Designing an antibody Fv against a Thalassotalea DUF3081 protein

The target is a DUF3081 domain-containing protein from Thalassotalea.

Target sequence: MENLIDNKLALTAFERITRLGEKTDTGYQFQGVSAWQDYDGYTCFLGYNDVTMTLMFHGKYDIEYSTSDSLKQFMKKINLICAD

Starting Fv, with heavy (HC) and light (LC) chains each numbered sequentially: VH: DVQLQQSGAELVRPGASVKLSCKASGYTFLFYQIHWVKQTPVHGLEWIGAIWMLIEVAAYSQKFKGKATKTADKSSSTAYMELRSLTSEDSAVYYCTIVLLGEKYFAYWGQGTLVTVSS VL: DIVMTQSPKSMSMSVGERVTLSCKASENIGNDLSWYQQKPEQSPKLLIYGASNRHTGVPDRFTGSGSATDFTLTLSSVQAEDLADYYCGQLHKMPATFGAGTKLELK

In silico complex, binder last:
């Protein structure tokens, strides 16, 4: 439940995936990470393998994942995408 | 201090479209949303929707879905709202306002744009 | 949608009087309540956020209180420049919603 991911980092990743990535049926994909939104626009999502991060602008987010290793891999991908 | 500068008043005919603008200044980061609020004597203040400036994702209230379209030009820190298929019910003052990341209140407001739809 | 109910609808006051305005939310919004002032022909301005925190530049005579569903805005001593409409609003849950407002008039 409690998450250590910086909201600014997650938003930055979302922006890069949608700008640099390929369009998919539901959103965009870049370097294996998917970005999409619900049809009302209140909620944005990042996905990688079994990890799904739910973003809400008002400082609220949630991350669903199977193992701590899956979460570590997700964080590594997000940091790589946001690097320089 | 953040300032929001809105486009000027509009006098338009029924059935037309209008595109309103809201330029943010005094804040150099894009970690904010621009929200739009309609004001009429009958309905008071009504939230229309918002756009996340950095990621350009738009959110709409159910009442205004299909009526309003929101876009942004983040290089100029300007948000736009297009209102289409205008009727007299759309005559109102339209405000833009700002929500900074992590905050749950409308910190600063634009001066408002009067839209008058007349036949 | 969260319904915000304000009372009274209007009131007339003399300078120096104490004023209390009420705002009730239709469900628990914690402290996610804001108060806005709108003077004639001007845009709304933020007065109070988080139920009780004064925004920058807001005079000490404005005090916000309450939580959950019942909120109050108090002016300890009304000034001539306080003639305005006062709105409560919430951003706890989308869509954002506002009360119908309280009009403050001076005698």
């Amino acid at each position: 439940m409690e998450n250590l991911i910086d909201n600014k980092l997650a938003l930055t990743a979302f922006e890069r995936i949608t700008r640099l990535g390929e369009k998919t049926d539901t959103g965009y994909q870049f370097q294996g990470v998917s970005a999409w939104q619900d049809y009302d626009g209140y909620t944005c999502f990042l996905g990688y393998n079994d990890v799904t991060m739910t973003l809400m602008f008002h400082g609220k987010y949630d991350i669903e994942y199977s193992t701590s290793d899956s979460l570590k891999q997700f964080m590594k991908k997000i940091n790589l995408i946001c690097a320089d | 201090d953040v300032q929001l500068q809105q486009s000027g008043a509009e006098l338009v005919r029924p059935g037309a479209s209008v595109k309103l603008s809201c330029k943010a200044s005094g804040y150099t980061f894009l970690f904010y949303q621009i929200h739009w609020v309609k004001q009429t004597p009958v309905h008071g203040l009504e939230w229309i929707g918002a756009i996340w400036m950095l990621i350009e994702v738009a959110a709409y209230s159910q009442k205004f879905k299909g009526k309003a379209t929101k876009t942004a030009d983040k290089s100029s820190s300007t948000a736009y709202m297009e209102l289409r298929s205008l009727t007299s019910e759309d005559s109102a003052v339209y405000y833009c306002t700002i929500v900074l990341l992590g905050e749950k209140y409308f910190a600063y407001w634009g001066q408002g744009t009067l839209v008058t739809v007349s036949s | 949608d969260i319904v915000m109910t304000q009372s009274p609808k209007s009131m007339s006051m003399s300078v120096g009087e104490r004023v209390t305005l009420s705002c009730k939310a239709s469900e628990n919004i914690g402290n996610d309540l804001s108060w806005y002032q709108q003077k004639p022909e001007q845009s709304p301005k933020l007065l109070i956020y988080g139920a009780s925190n004064r925004h920058t530049g807001v005079p000490d005579r404005f005090t916000g209180s309450g939580s959950a569903t019942d909120f109050t805005l108090t002016l300890s001593s009304v000034q001539a420049e306080d003639l305005a409409d006062y709105y409560c609003g919430q951003l706890h849950k989308m869509p954002a919603t506002f009360g119908a407002g309280t009009k403050l008039e001076l005698k």

All structures and outcomes here are computed by a structural model, and none has been verified by measurement.

1. Q: Is predicted binding better after HC A59D, or not? A: Not. It is far worse, and the replacement is dropped. HC A59, in CDR-H2, lies against target G41 and Y42, whereas the candidate cannot be placed reliably. Aspartate probably crowds this snug site and brings negative charge near target D40.

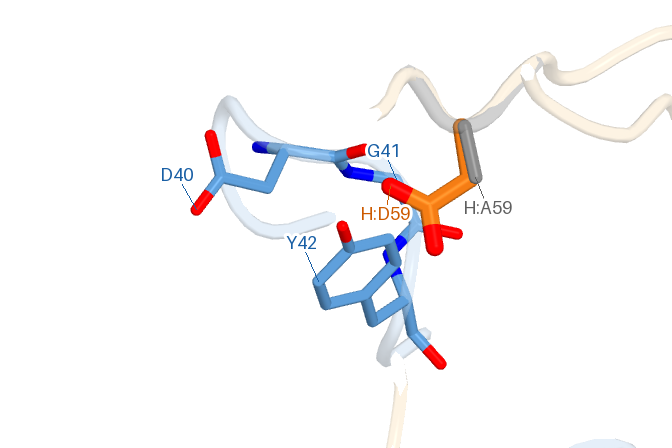
HC A59D overlaid on the earlier pose near target D40, G41 and Y42, with the old side chain gray, the new one orange and target residues blue. These views use one predicted model apiece and draw its polar contacts as dashes; the text goes by what most predictions agree on, which may be fewer bonds.

2. Q: True or false: HC F31Y/V57H/L101H is predicted to bind less tightly than the starting design. A: True, much less tightly, so it is set aside. HC F31 and L101 normally cover target K8 and L11, while HC V57 meets target F14, Q37, G41 and C44. The candidate has no dependable pose. Making all three more polar may spoil the hydrophobic fit, but none can be blamed individually.

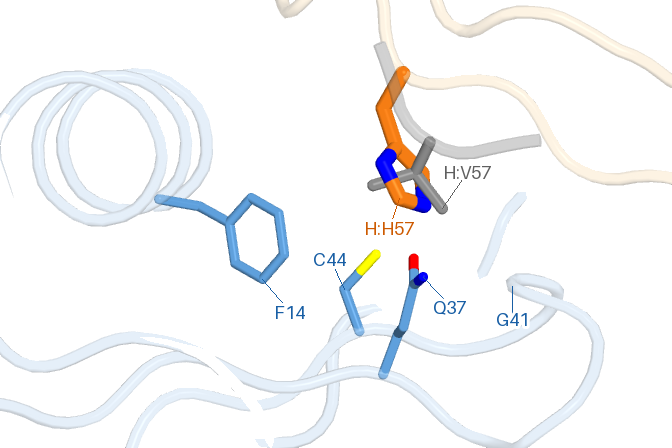
HC V57H with target F14, Q37, G41 and C44.

3. Q: Would you expect LC P95L to destabilise the complex? A: Yes, the complex is likely destabilised, and proline stays. Either residue at this CDR-L3 position only grazes target Y42. However, HC W47 loses target Y42, and HC V57 loses target F14 and Q37. The rigid proline may hold its loop in a shape that supports the neighbouring heavy chain.

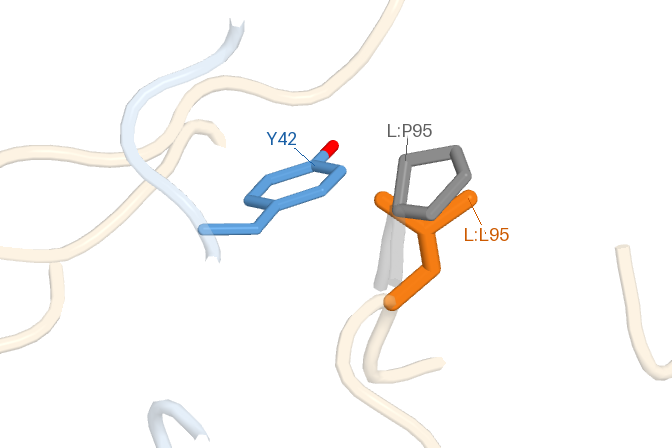
LC P95L beside target Y42.

4. Q: Would HC F31E/W52I/L100Y make a stronger or a weaker candidate? A: Much weaker, the model suggests, and it is discarded. HC W52 spans target L11, C44, M56 and F57 and hydrogen-bonds to the target G41 backbone. Isoleucine has neither that breadth nor the ring NH. HC F31E also puts charge beside target L11, while HC L100 only brushes target F57 to begin with. No reliable pose emerges to separate these effects.

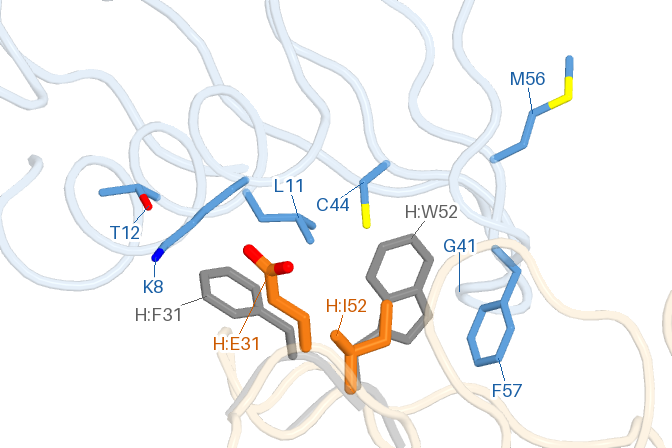
HC W52I and F31E with target K8, L11, G41, C44, M56 and F57.

5. Q: How does HC F29D fare against the target compared with the starting design? A: It fares better in the prediction and becomes the best design so far. HC F29, in CDR-H1, has no lasting target contact, and the aspartate just reaches target K8. Opposite charges plausibly help, although no salt bridge is seen at this stage. Elsewhere, HC K65 settles against target D40, and HC K104 comes near the like-charged target K60.

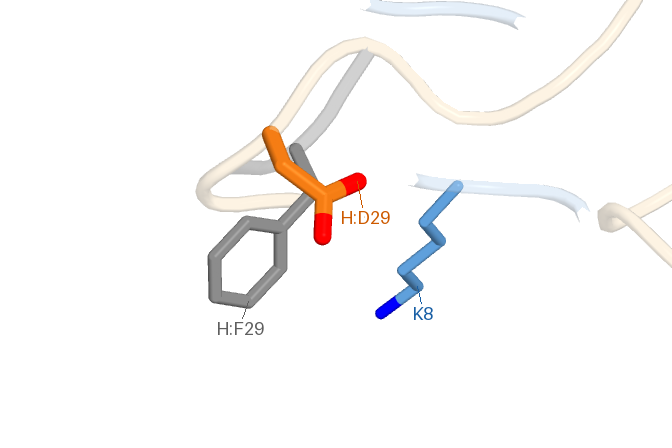
HC F29D near target K8.

6. Q: Is HC V57L/G102L/E103W expected to increase affinity? A: No; a decrease is expected, so none is kept. In CDR-H3, HC L102 gains a backbone-to-backbone hydrogen bond with target H58 and touches target G59 and K60, while HC W103 only skims target H58, as the glutamate does. HC L57 keeps target Q37 but loses F14, G41 and C44. Those losses may outweigh the gains.

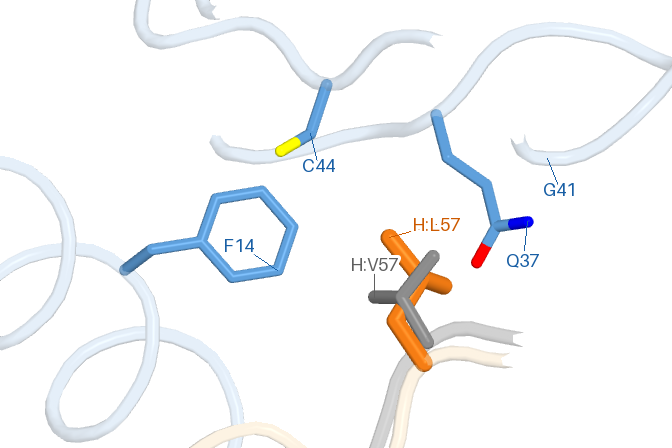
HC V57L with target F14, Q37, G41 and C44.

7. Q: Is predicted binding better after HC T28S/V57I/K104I, or not? A: Not better; it is about unchanged, and the best design so far stands. HC position 28 stays clear of the target. HC I57, beta-branched like valine, holds target F14 and Q37 but gives up G41 and C44. HC I104 still rests on target H58, without the lysine's repulsion from target K60. Small gains and losses may cancel.

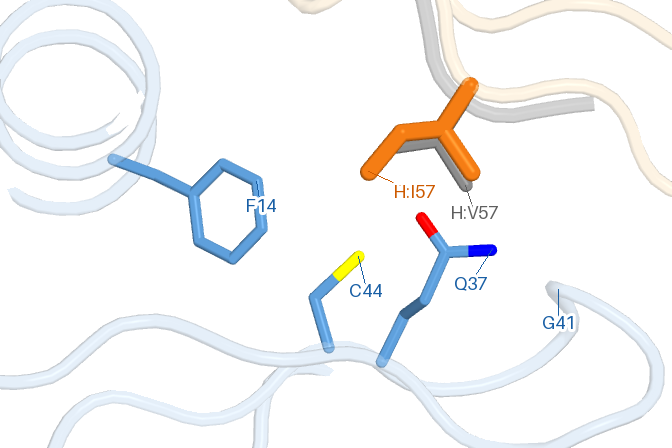
HC V57I with target F14, Q37, G41 and C44.

8. Q: True or false: HC F31I/L101F with LC L91T is predicted to bind less tightly than the best design so far. A: True, by a wide margin, so it is dropped. HC I31 still meets target K8 and L11, and LC position 91 remains marginal at target H58. HC F101 keeps target N7 but trades K8 and L11 for G59. HC L54 also loses target E15, and HC V57 loses target Q37. The combination may shift the Fv along the target helix.

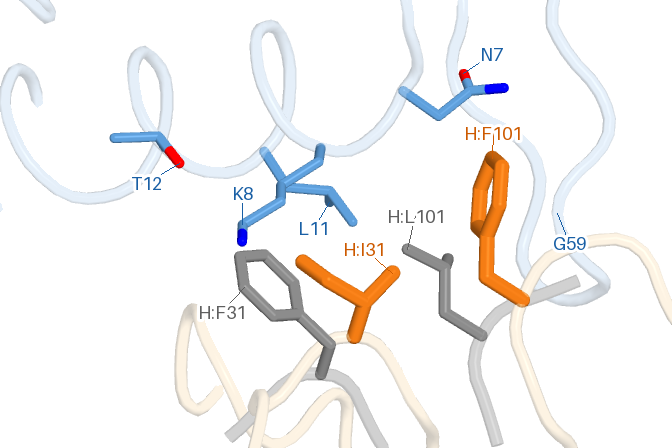
HC L101F and F31I with target N7, K8, L11 and G59.

9. Q: Would you expect HC A59Q to destabilise the complex? A: Yes, it is likely destabilised, and alanine stays. Glutamine retains target Y42 and F57 but loses G41, while HC V57 and K65 slip from target F14 and D40, respectively. Since both an acidic and a neutral replacement do worse, limited room is the simplest explanation.

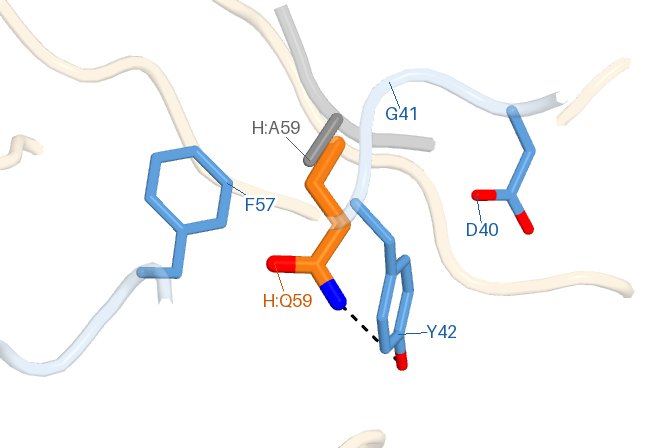
HC A59Q with target D40, G41, Y42 and F57.

10. Q: Would HC L101N make a stronger or a weaker candidate? A: Stronger, by prediction, and it is now the best design so far. Leucine lies against target N7, K8 and L11, whereas asparagine hydrogen-bonds to N7. HC D29 now forms a salt bridge with target K8, and HC W52 regains its bond to the target G41 backbone. A compact amide seems to suit this polar end of the helix.

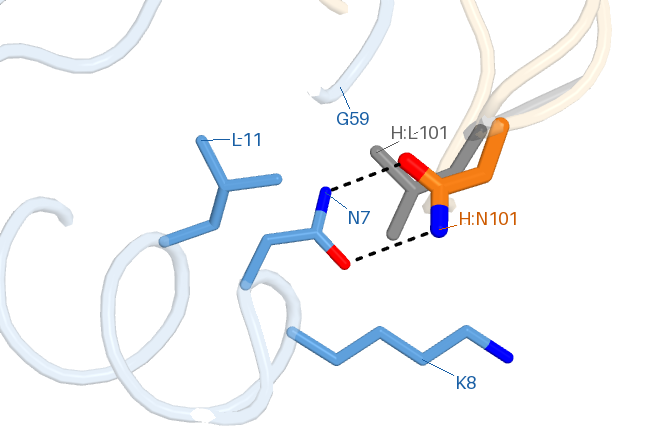
HC L101N with target N7, K8, L11 and G59.

11. Q: How does HC G102L fare compared with the best design so far? A: It fares far worse in the model and is not kept. Glycine just brushes target H58, while leucine reaches target N7 and G59. The hydrogen bonds from HC N101 to target N7 and from HC W52 to target G41 disappear. In this setting, leucine seems to intrude on its neighbour's partner.

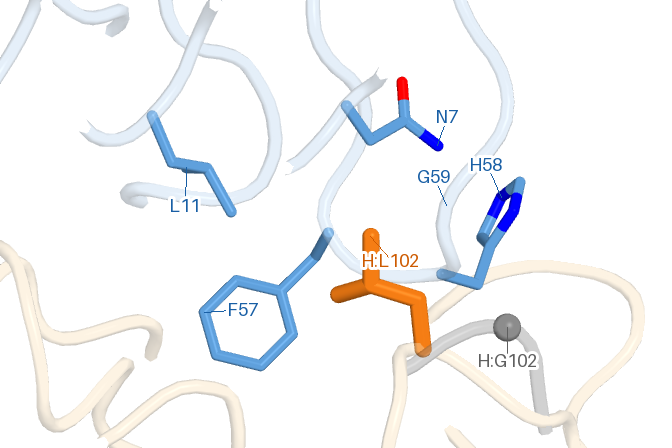
HC G102L with target N7, L11, F57, H58 and G59.

12. Q: Is HC Q33E/G102L/K104F expected to increase affinity? A: Yes, an increase is expected, and all three enter the best design so far. HC Q33 touches only target F57; glutamate adds hydrogen bonds to the side chain and backbone of target H58. HC L102 now bonds backbone to backbone with target H58 and leans on G59. HC F104 covers target H58 and K60, ending the charge repulsion, and LC H92 gains a backbone hydrogen bond to target K60. Since HC G102L alone does badly, its fit apparently depends on its companions, and the credit belongs to the set.

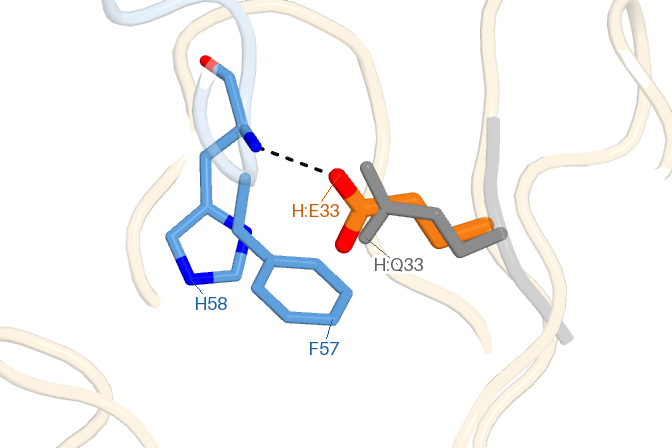
HC Q33E with target F57 and H58.

13. Q: Is predicted binding better after HC V99H, or not? A: Not. It is worse, so valine stays in this CDR-H3 position. Histidine keeps valine's contact with target H58 and adds a hydrogen bond. But HC E33 loses its side-chain bond to that residue, and the salt bridge from HC D29 to target K8 breaks. The new ring probably competes for a partner that is already well served.

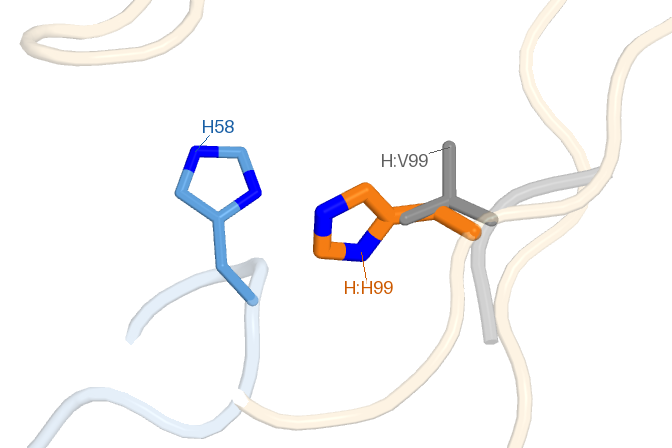
HC V99H beside target H58.

14. Q: True or false: HC D29S/F31I/L54F is predicted to bind less tightly than the best design so far. A: True, far less tightly, and it is set aside. Serine cannot keep the salt bridge to target K8, which HC N101 also stops touching. HC I31 retains target K8 and L11, while HC F54 holds target L11 but swaps E15 for T12. Losing the charge pair is a plausible cause, though no replacement is isolated here.

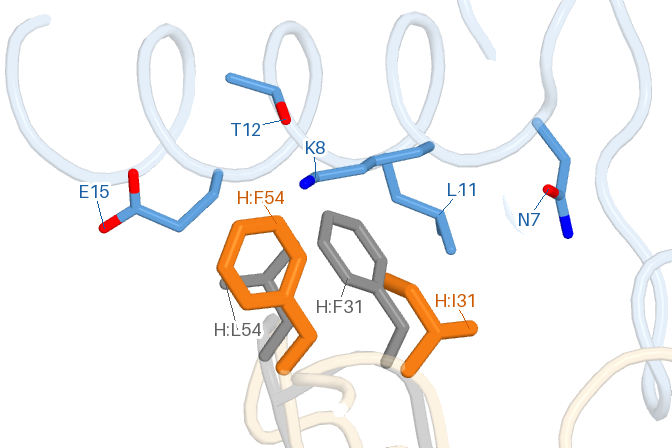
HC L54F and F31I with target K8, L11, T12 and E15.

15. Q: Would you expect HC L102F to destabilise the complex? A: Yes, it is likely destabilised, and leucine stays. The ring spreads across target N7, K8, L11, H58 and G59, but the backbone hydrogen bond to H58 is gone. So is the salt bridge from HC D29 to target K8, although HC N101 gains a bond to that lysine. Broader contact seems not to repay the disturbed polar pairings.

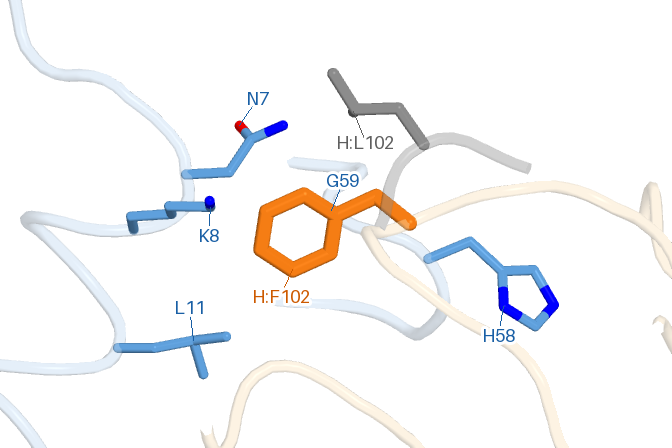
HC L102F with target N7, K8, L11, H58 and G59.

16. Q: Would LC P95T make a stronger or a weaker candidate? A: Weaker, the model suggests, so proline is retained. Threonine loses even the faint contact with target Y42. HC W47 again leaves target Y42, HC H35 leaves target F57, and HC W52 loses its bond to target G41. As with leucine, this points to an indirect, structural role for proline.

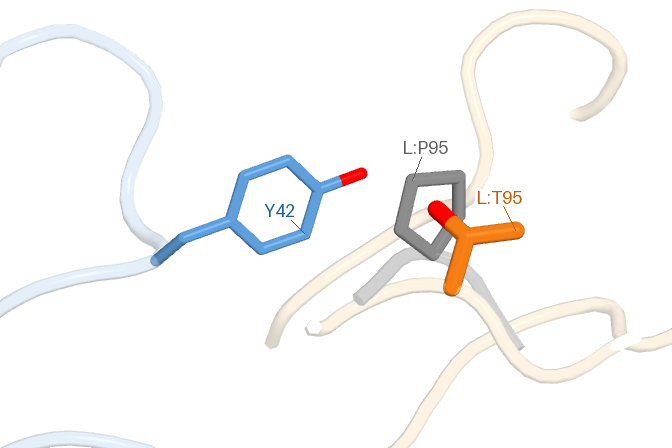
LC P95T near target Y42.

17. Q: How does HC N101E fare compared with the best design so far? A: It is predicted to fare worse, and asparagine stays. Glutamate keeps the hydrogen bond to target N7 and the contact with K8, and also reaches target G59. These contacts do not explain the decline; extra length or partly buried charge might.

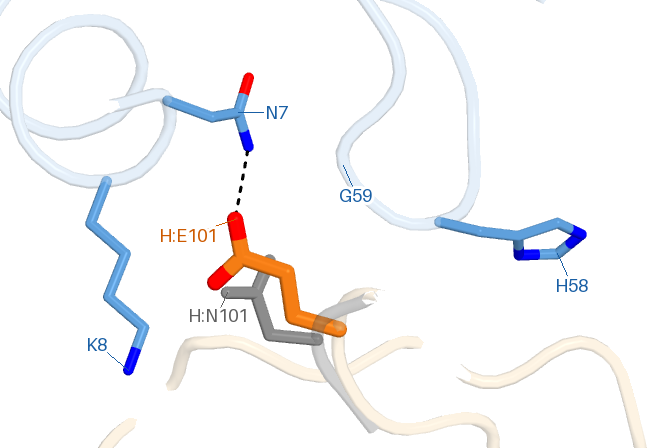
HC N101E with target N7, K8, H58 and G59.

18. Q: Is HC E33F/L54W/L102F expected to increase affinity? A: No; a large decrease is expected, and the candidate is dropped. It has no trustworthy pose. HC F33 cannot make glutamate's hydrogen bonds to target H58, HC W54 adds bulk by target L11 and E15, and HC L102F is already unfavourable alone. Together they probably overfill the interface.

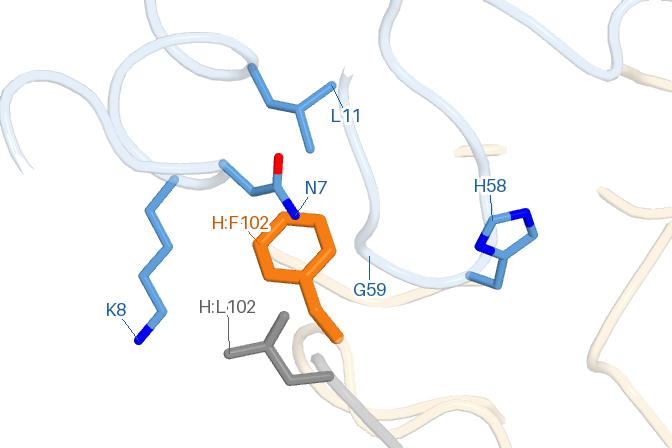
HC L102F with target N7, K8, L11, H58 and G59.

The best design overall is candidate 12, carrying HC F29D/Q33E/L101N/G102L/K104F and an unchanged LC. It is predicted to bind far better than the start, with a confidently modelled interface.

Final sequence: VH: DVQLQQSGAELVRPGASVKLSCKASGYTDLFYEIHWVKQTPVHGLEWIGAIWMLIEVAAYSQKFKGKATKTADKSSSTAYMELRSLTSEDSAVYYCTIVLNLEFYFAYWGQGTLVTVSS VL: DIVMTQSPKSMSMSVGERVTLSCKASENIGNDLSWYQQKPEQSPKLLIYGASNRHTGVPDRFTGSGSATDFTLTLSSVQAEDLADYYCGQLHKMPATFGAGTKLELK

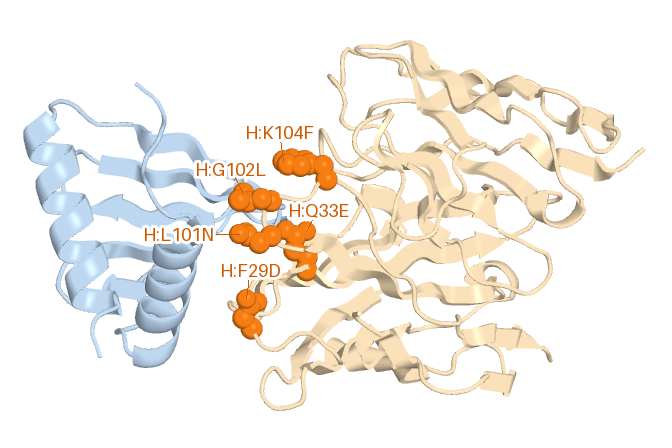
The final complex, with the target pale blue, the binder pale orange and side chains that differ from the start as orange spheres.

What does this target want? The predictions favour a hydrophobic centre, with HC W52 across target L11, C44, M56 and F57, and HC F31, L54 and I55 along the target helix. By the target's D40–Y42 loop, they favour compact HC A59 and V57, with LC P95 apparently supporting HC W47.

At the edges, they favour matched polar partners: an acid at HC 29 for target K8 and a short amide at HC 101 for target N7. Around target H58 and K60, they favour HC E33, L102 and F104 as a set.

They disfavour enlarging HC 59, replacing LC P95, introducing HC L102 alone, and adding rings at HC 99 or 102 that gain contacts while disrupting existing hydrogen bonds and salt bridges.